# Side-chain substitutions in a minibinder against a hemerythrin-like protein

The target is a hemerythrin-like domain-containing protein from Rhodocyclales.

Target sequence: MEIVRPGLITGNKVIDQQHQDILTLAREAMSHFDESRGGNSSEFHTLLNNLATLAARHFHTEEALLRRNGCPTLEAHQKEHAAFSERILDLLMKAMAGNLDRSGLLGVMEDWTTHHLLVSDAACSPYLQERKHSDSTHTG

Starting minibinder, 70 residues: QLSRRELRRLLRRIRRLFRRWMRRAMAGEGADDDDEEEEAELLRELNAQQFPEYARALAALFRLARGAAQ

Predicted complex (target, then binder):
Amino acid sequence: MEIVRPGLITGNKVIDQQHQDILTLAREAMSHFDESRGGNSSEFHTLLNNLATLAARHFHTEEALLRRNGCPTLEAHQKEHAAFSERILDLLMKAMAGNLDRSGLLGVMEDWTTHHLLVSDAACSPYLQERKHSDSTHTG
Amino acid sequence: QLSRRELRRLLRRIRRLFRRWMRRAMAGEGADDDDEEEEAELLRELNAQQFPEYARALAALFRLARGAAQ
């Protein structure tokens, strides 16, 4: 599945890498848990915890940029992130209680990599761009 | 080790705390010291019950919720 194309890249290296990381994670999940495959429980726990960590980091980074750059739709974007965070929390709670909700995991990744990434993030892309800073090697 | 019933109670506390922070964040309210202490307590309990990777993931989600309250 290819959701982000070069022409839709924001130009912010951190954001663009995080977008690629979620696409990679979604591809791994689909490879392990498609309709005809159950996958193993170890793969589920690994993918779910990676999803949660990536989501938290990405949503935080994205919201900080949108706030700094005055994005007029920041509040709506935060509401979408909160909804994803609640869905991820539910999956974590279920998994710790022994319920490995594979369809829920795939659903979150599909919704994130299709609507949220291709519509919501794309619409706010002008506010995700940031001028390059001096890199850490400026002194060396 | 927690019993199944004790684990469910722990997980419900975590969910309630997360929802409280999200509600505060959406209302523009600041972080509450009592809620930060409760978070630390719950995450320590998860680590003690052999859920360290889940405790890390939850800590990340709680940090996001705190940042949204800015």
């Amino acid at each position: 599945m290819e959701i982000v194309r070069p022409g839709l890249i924001t130009g912010n290296k951190v954001i663009d890498q995080q977008h690629q990381d979620i696409l990679t994670l979604a591809r791994e999940a689909m490879s392990h848990f498609d309709e005809s495959r159950g996958g193993n429980s170890s793969e589920f726990h690994t993918l779910l915890n990676n999803l949660a960590t990536l989501a938290a980091r990405h949503f935080h980074t994205e919201e900080a940029l949108l706030r700094r750059n005055g994005c007029p739709t920041l509040e709506a974007h935060q509401k979408e992130h909160a909804a994803f965070s609640e869905r991820i929390l539910d999956l974590l709670m279920k998994a710790m209680a022994g319920n490995l909700d594979r369809s829920g995991l795939l659903g979150v990744m599909e919704d994130w990599t299709t609507h949220h990434l291709l519509v919501s993030d794309a619409a706010c892309s002008p506010y995700l761009q940031e001028r390059k800073h001096s890199d850490s090697t400026h002194t060396g | 080790q927690l019993s199944r019933r004790e684990l469910r109670r722990l997980l419900r506390r975590i969910r309630r705390l997360f929802r409280r922070w999200m509600r505060r964040a959406m209302a523009g309210e600041g972080a509450d010291d009592d809620d930060e202490e409760e978070e630390a307590e719950l995450l320590r309990e998860l680590n003690a019950q052999q859920f360290p990777e889940y405790a890390r993931a939850l800590a990340a989600l709680f940090r996001l919720a705190r940042g949204a309250a800015q």

The site lies on the target's helices. It comprises a hydrophobic patch (Leu89, Leu92, Met93, Ala95, Met96 and Ala97), the polar residues His45 and Asn49, the acidic pair Glu86 and Asp90, and a mixed surface around Ala56, Phe59, His60 and Glu63.

All structures and binding effects described here are computed rather than measured. Each variant is made from, and compared with, the best design so far, termed the template.

## 1. L46Y

The L46Y variant is predicted to be detrimental. Leu46, in binder helix 2, rests against target Met96, as does the tyrosine. Binder Tyr54, however, loses its packing with target Asn49 and Met96, suggesting that the larger ring disturbs a neighbour. The starting design remains the template.

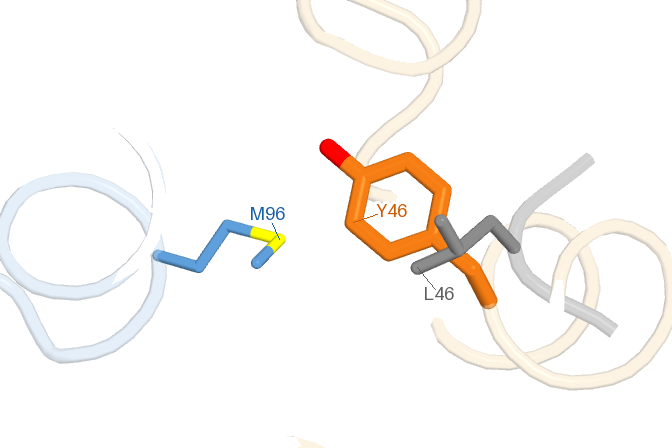
L46Y beside target Met96, with the old side chain in gray, the new one in orange and the target in blue. Throughout, dashed lines are the polar contacts of just the one model drawn; the description keeps to bonds found in a majority of the models.

## 2. L64Y

Due to L64Y, the modelled interaction is reinforced. Leu64, in binder helix 3, lies against target Ala56, Phe59 and His60. Tyrosine keeps these contacts and also reaches target Glu63, with which it forms a hydrogen bond. A ring tipped with a hydroxyl plausibly suits this nonpolar surface with its acidic edge. L64Y is carried forward.

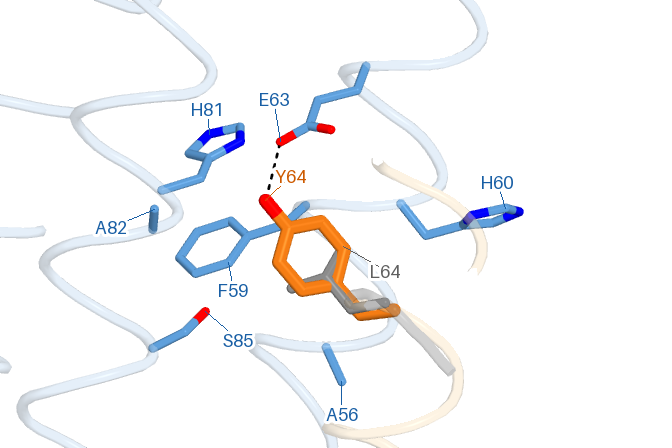
L64Y among target residues including Ala56, Phe59, His60 and Glu63.

## 3. F51M and E53R

Introduced together, F51M and E53R give a predicted affinity that is severely compromised. In the binder loop, Met51 touches target Met96 as phenylalanine does. In helix 3, Glu53 only grazes target Asn49, whereas Arg53 hydrogen-bonds to target His45 and, through the backbone, to Asn49. Binder Leu58 also shifts from target Met93 to Met96. The contacts do not explain so large a loss, and neither substitution can be singled out. Both are dropped.

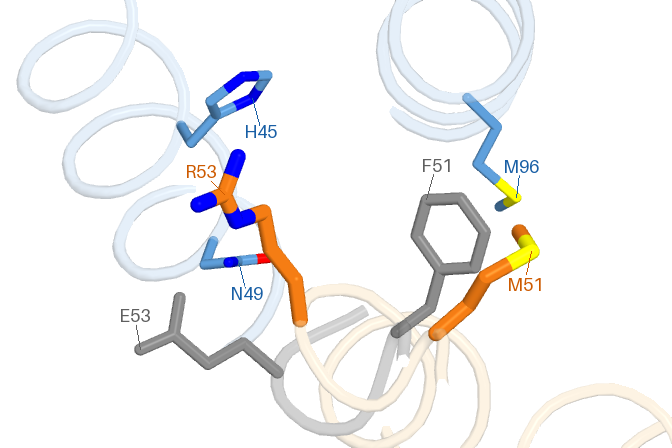
F51M and E53R with target His45, Asn49 and Met96.

## 4. Y54F

The Y54F change hurts predicted binding. Tyr54, in binder helix 3, spans two parts of the target: it covers Leu92, Ala95 and Met96 while contacting Asn49 and hydrogen-bonding to His45. Phenylalanine retains only the hydrophobic contacts, so the hydroxyl appears to tie the ring to the polar side of the site. Tyr54 stays.

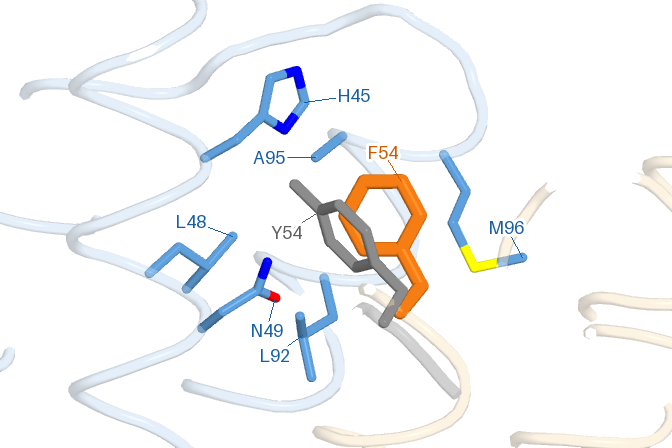
Y54F with target His45, Leu48, Asn49, Leu92, Ala95 and Met96.

## 5. R19Y and F51W

For the variant combining R19Y and F51W, the computed effect is inconsequential. Arg19, in binder helix 1, forms salt bridges with target Glu86 and Asp90; tyrosine merely leans on Glu86. Binder Trp51 preserves the loop's contact with target Met96. The salt bridges may be dispensable, or the two substitutions may offset each other. The template is unchanged.

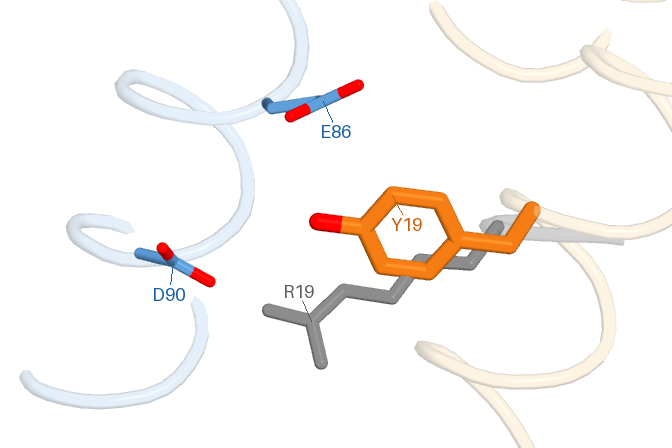
R19Y with target Glu86 and Asp90.

## 6. Y64K

With Y64K, the modelled interaction is essentially undisturbed. Lysine still lies along target Ala56, Phe59 and His60, and a salt bridge replaces the hydrogen bond to Glu63. Its hydrocarbon stem and charged tip seem to stand in for the ring and hydroxyl, so aromaticity does not appear essential here. The template keeps Tyr64.

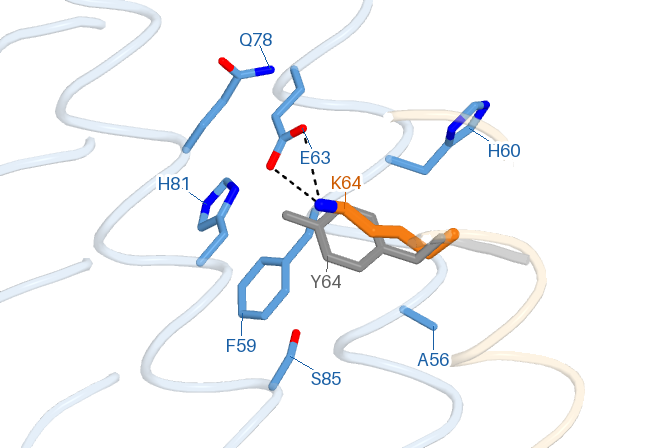
Y64K among target residues including Ala56, Phe59, His60 and Glu63.

## 7. E53P

Introduced into the binder, E53P lowers the expected affinity. Glutamate and proline both make only marginal contact with target Asn49, so direct contacts say little about the loss. Proline restricts the backbone and lacks an amide hydrogen, and it may alter how helix 3 sits; binder Leu58 does move from target Met93 to Met96. The substitution is discarded.

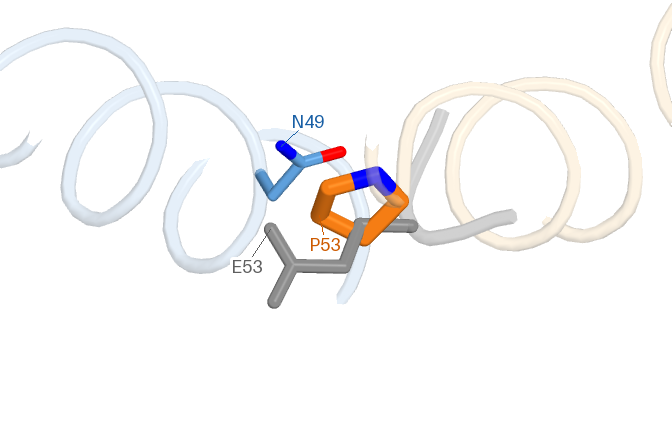
E53P beside target Asn49.

## 8. E53P and A68I

The paired E53P and A68I changes hurt computed binding. Binder Pro53 now makes a backbone hydrogen bond with target Asn49. Ile68, late in binder helix 3, only brushes target Glu63, Arg67 and Gln78, much like alanine. Binder Leu46 and Phe51 lose contact with target Met96. Since E53P is unfavorable alone, it could account for the result, leaving the effect of A68I unresolved. Neither is kept.

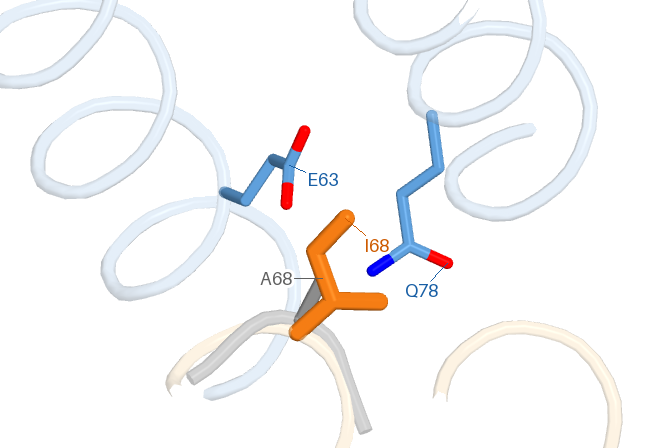
A68I with target Glu63 and Gln78.

## 9. L11M and F18R

The variant carrying L11M and F18R is predicted to be strongly detrimental. Both positions are in binder helix 1. Met11 keeps leucine's contacts with target Met93 and Met96. Binder Phe18 covers target Ser85 and Leu89, but arginine leaves Leu89 for a salt bridge with Glu86, while binder Arg19 loses its own bridge to that residue. Giving up hydrophobic packing merely to reassign an ion pair may be costly, although the two substitutions are not separated here. The template stands.

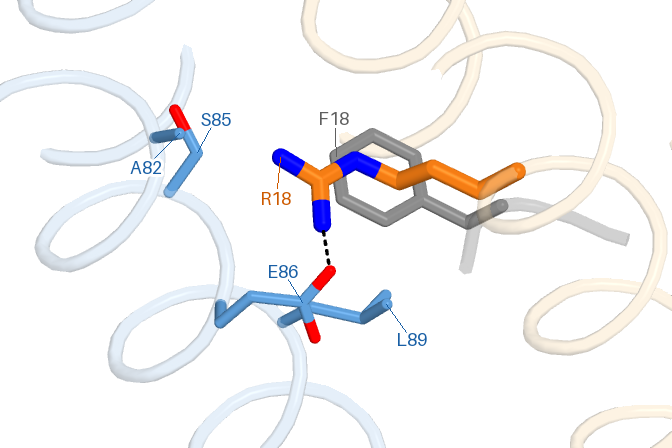
F18R with target Ala82, Ser85, Glu86 and Leu89.

## 10. F51Y

After F51Y, the predicted interaction is much as before. The binder's loop ring still sits against target Met96, and the new hydroxyl hydrogen-bonds to that residue's backbone. This bond may only repay the cost of displacing water. The template retains Phe51.

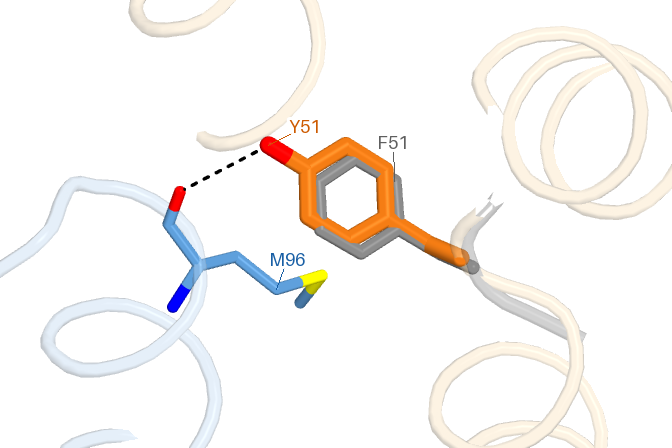
F51Y beside target Met96.

## 11. G67S and A68I

Introduced into binder helix 3, G67S and A68I give an improved predicted affinity. Gly67 has no steady contact with the target, whereas serine touches target His60 and hydrogen-bonds to it. Binder Ile68 forms a backbone hydrogen bond with target Arg67, where alanine makes only glancing contacts. Together they probably secure the end of the helix, and replacing glycine may also stiffen it, but neither can be credited alone. Both join the template.

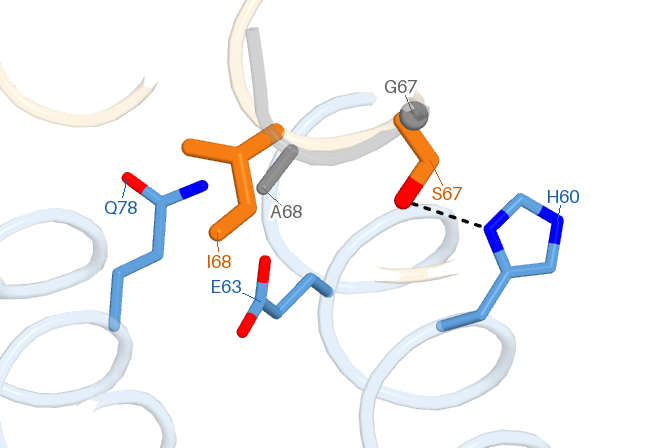
G67S and A68I with target His60, Glu63 and Gln78.

## 12. Y54F

On the updated template, the Y54F change weakens modelled binding. Phenylalanine stays against target Leu92 and Met96 but loses contact with His45, Asn49 and Ala95, including the His45 hydrogen bond. New packing elsewhere, such as binder Leu61 against target Leu89, does not compensate. The agreement with variant 4 supports a role for the hydroxyl, and tyrosine is retained.

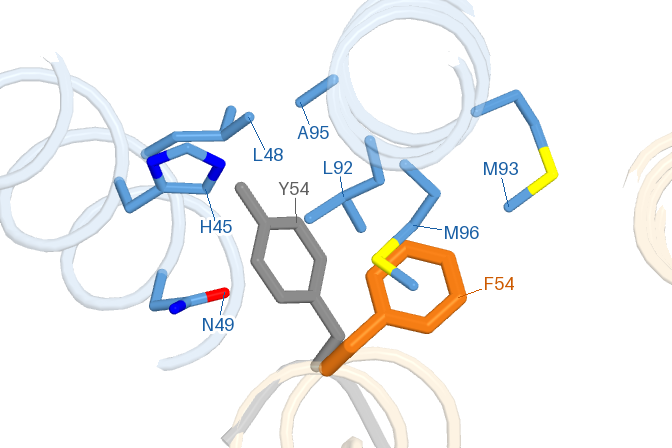
Y54F with target His45, Leu48, Asn49, Leu92, Met93, Ala95 and Met96.

## 13. I14M

For the I14M variant, the computed verdict is detrimental. Ile14, in binder helix 1, scarcely reaches target Met93 in this template, while methionine packs against it. The added contact does not explain the loss, which might reflect the cost of ordering a more flexible side chain. Isoleucine stays.

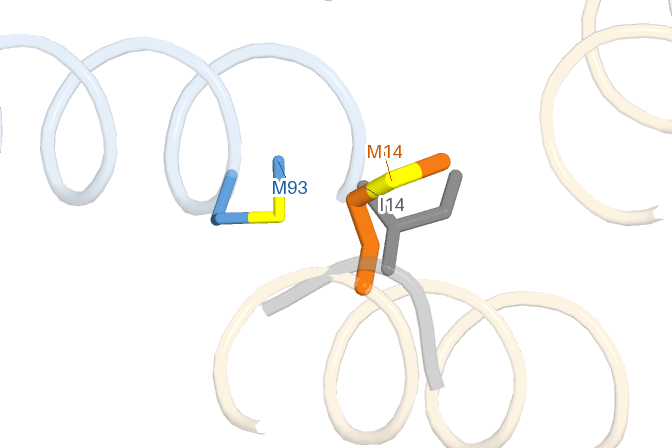
I14M beside target Met93.

## 14. R9E

R9E leaves the modelled interaction essentially undisturbed. Neither arginine nor glutamate at this position in binder helix 1 makes a lasting contact with the target, which probably explains why the charge reversal is tolerated. The substitution is not adopted.

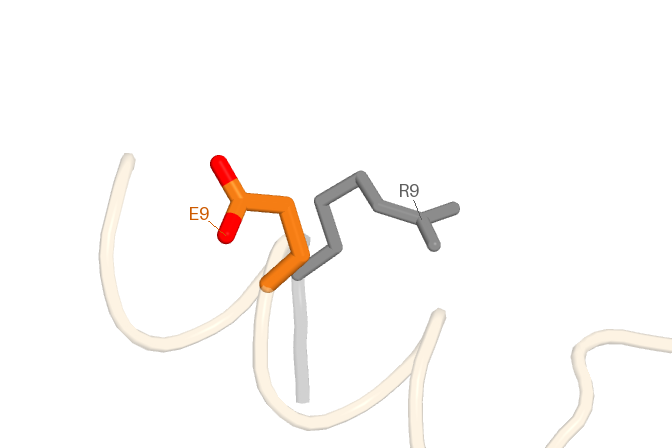
R9E, with no target residue close enough to be drawn.

## 15. L11M

Introduced alone, L11M compromises the predicted affinity. Binder Leu11 and its replacement both contact target Met93, Met96 and Ala97, so the contacts offer no clear cause. The branched, less flexible leucine may fit this patch more snugly. The result suggests that L11M could also contribute to the loss in variant 9. Leucine is kept.

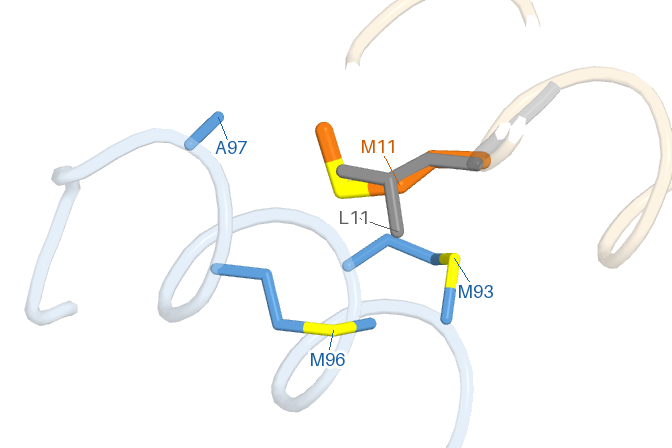
L11M with target Met93, Met96 and Ala97.

## 16. F18V

The F18V change greatly hurts predicted binding. Valine still touches target Leu89 but no longer reaches Ser85. Losses extend further: binder Arg15 leaves target Leu89, binder Met26 leaves target Gln78, and binder Ile68 loses its backbone hydrogen bond to target Arg67. The large ring therefore seems to help seat the whole binder, consistent with the result of variant 9. Phe18 remains in the template.

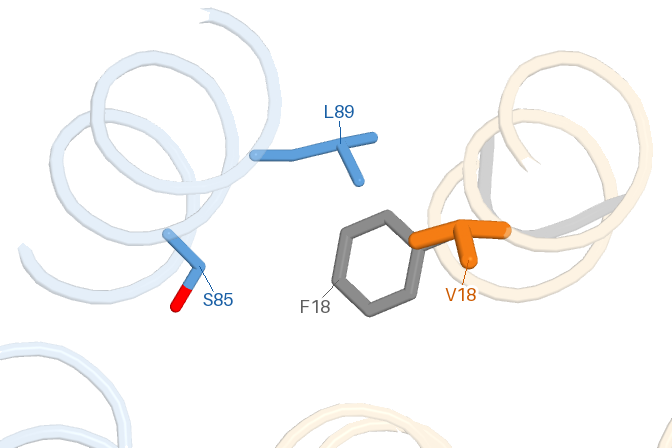
F18V with target Ser85 and Leu89.

## 17. Y64R

The Y64R variant is computed to be detrimental. Like lysine in variant 6, arginine keeps the contacts with target Ala56, Phe59 and His60 and exchanges the Glu63 hydrogen bond for a salt bridge. Here, however, binder Ser67, absent from that earlier template, loses its packing against target His60. The broad guanidinium group may disturb this neighbour; pairing with target Glu63 is apparently not sufficient. Tyrosine is retained.

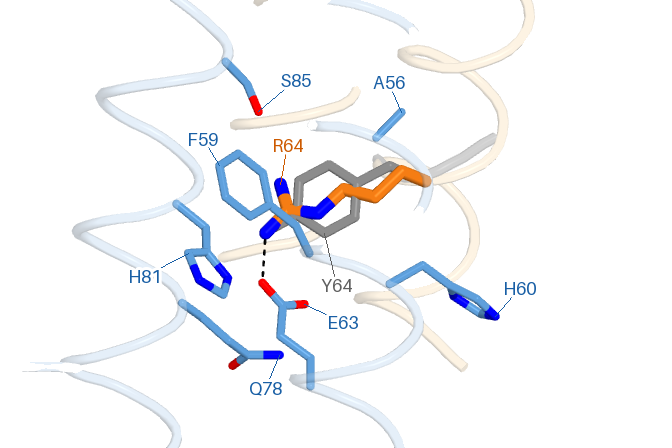
Y64R among target residues including Ala56, Phe59, His60 and Glu63.

## Final design

The best design is variant 11, which carries L64Y, G67S and A68I. It is predicted to bind far better than the starting design, and its interface is modelled with confidence.

Final sequence: QLSRRELRRLLRRIRRLFRRWMRRAMAGEGADDDDEEEEAELLRELNAQQFPEYARALAALFRYARSIAQ

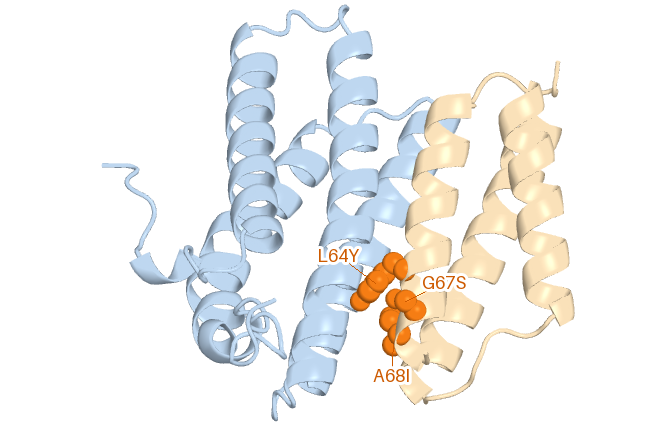
The final complex, with the target in pale blue, the binder in pale orange and the side chains that differ from the start as orange spheres.

## What this target wants from a binder

The predictions favor a hydrophobic core over target Leu89, Leu92, Met93 and Met96, edged with well-placed polar groups. In the binder, this means a large nonpolar ring at position 18, leucine at 11, isoleucine at 14, and tyrosine at 54 to link the hydrophobic patch to target His45. Binder position 51, against target Met96, appears to accept different aromatic rings.

The predicted gains come from the end of binder helix 3. Position 64 favors a nonpolar body with a polar tip that reaches target Glu63: tyrosine or, in the template where it is tested, lysine, but not arginine. Binder Ser67 and Ile68 are favored as a pair, adding hydrogen bonds to target His60 and Arg67.

The predictions disfavor shrinking binder Phe18, removing the Tyr54 hydroxyl, and placing methionine at 11 or 14 or proline at 53. They weigh heavily against F51M with E53R and L11M with F18R. An added hydrogen bond or salt bridge does not by itself improve predicted binding; the favored substitutions add polar contacts while leaving the existing packing intact.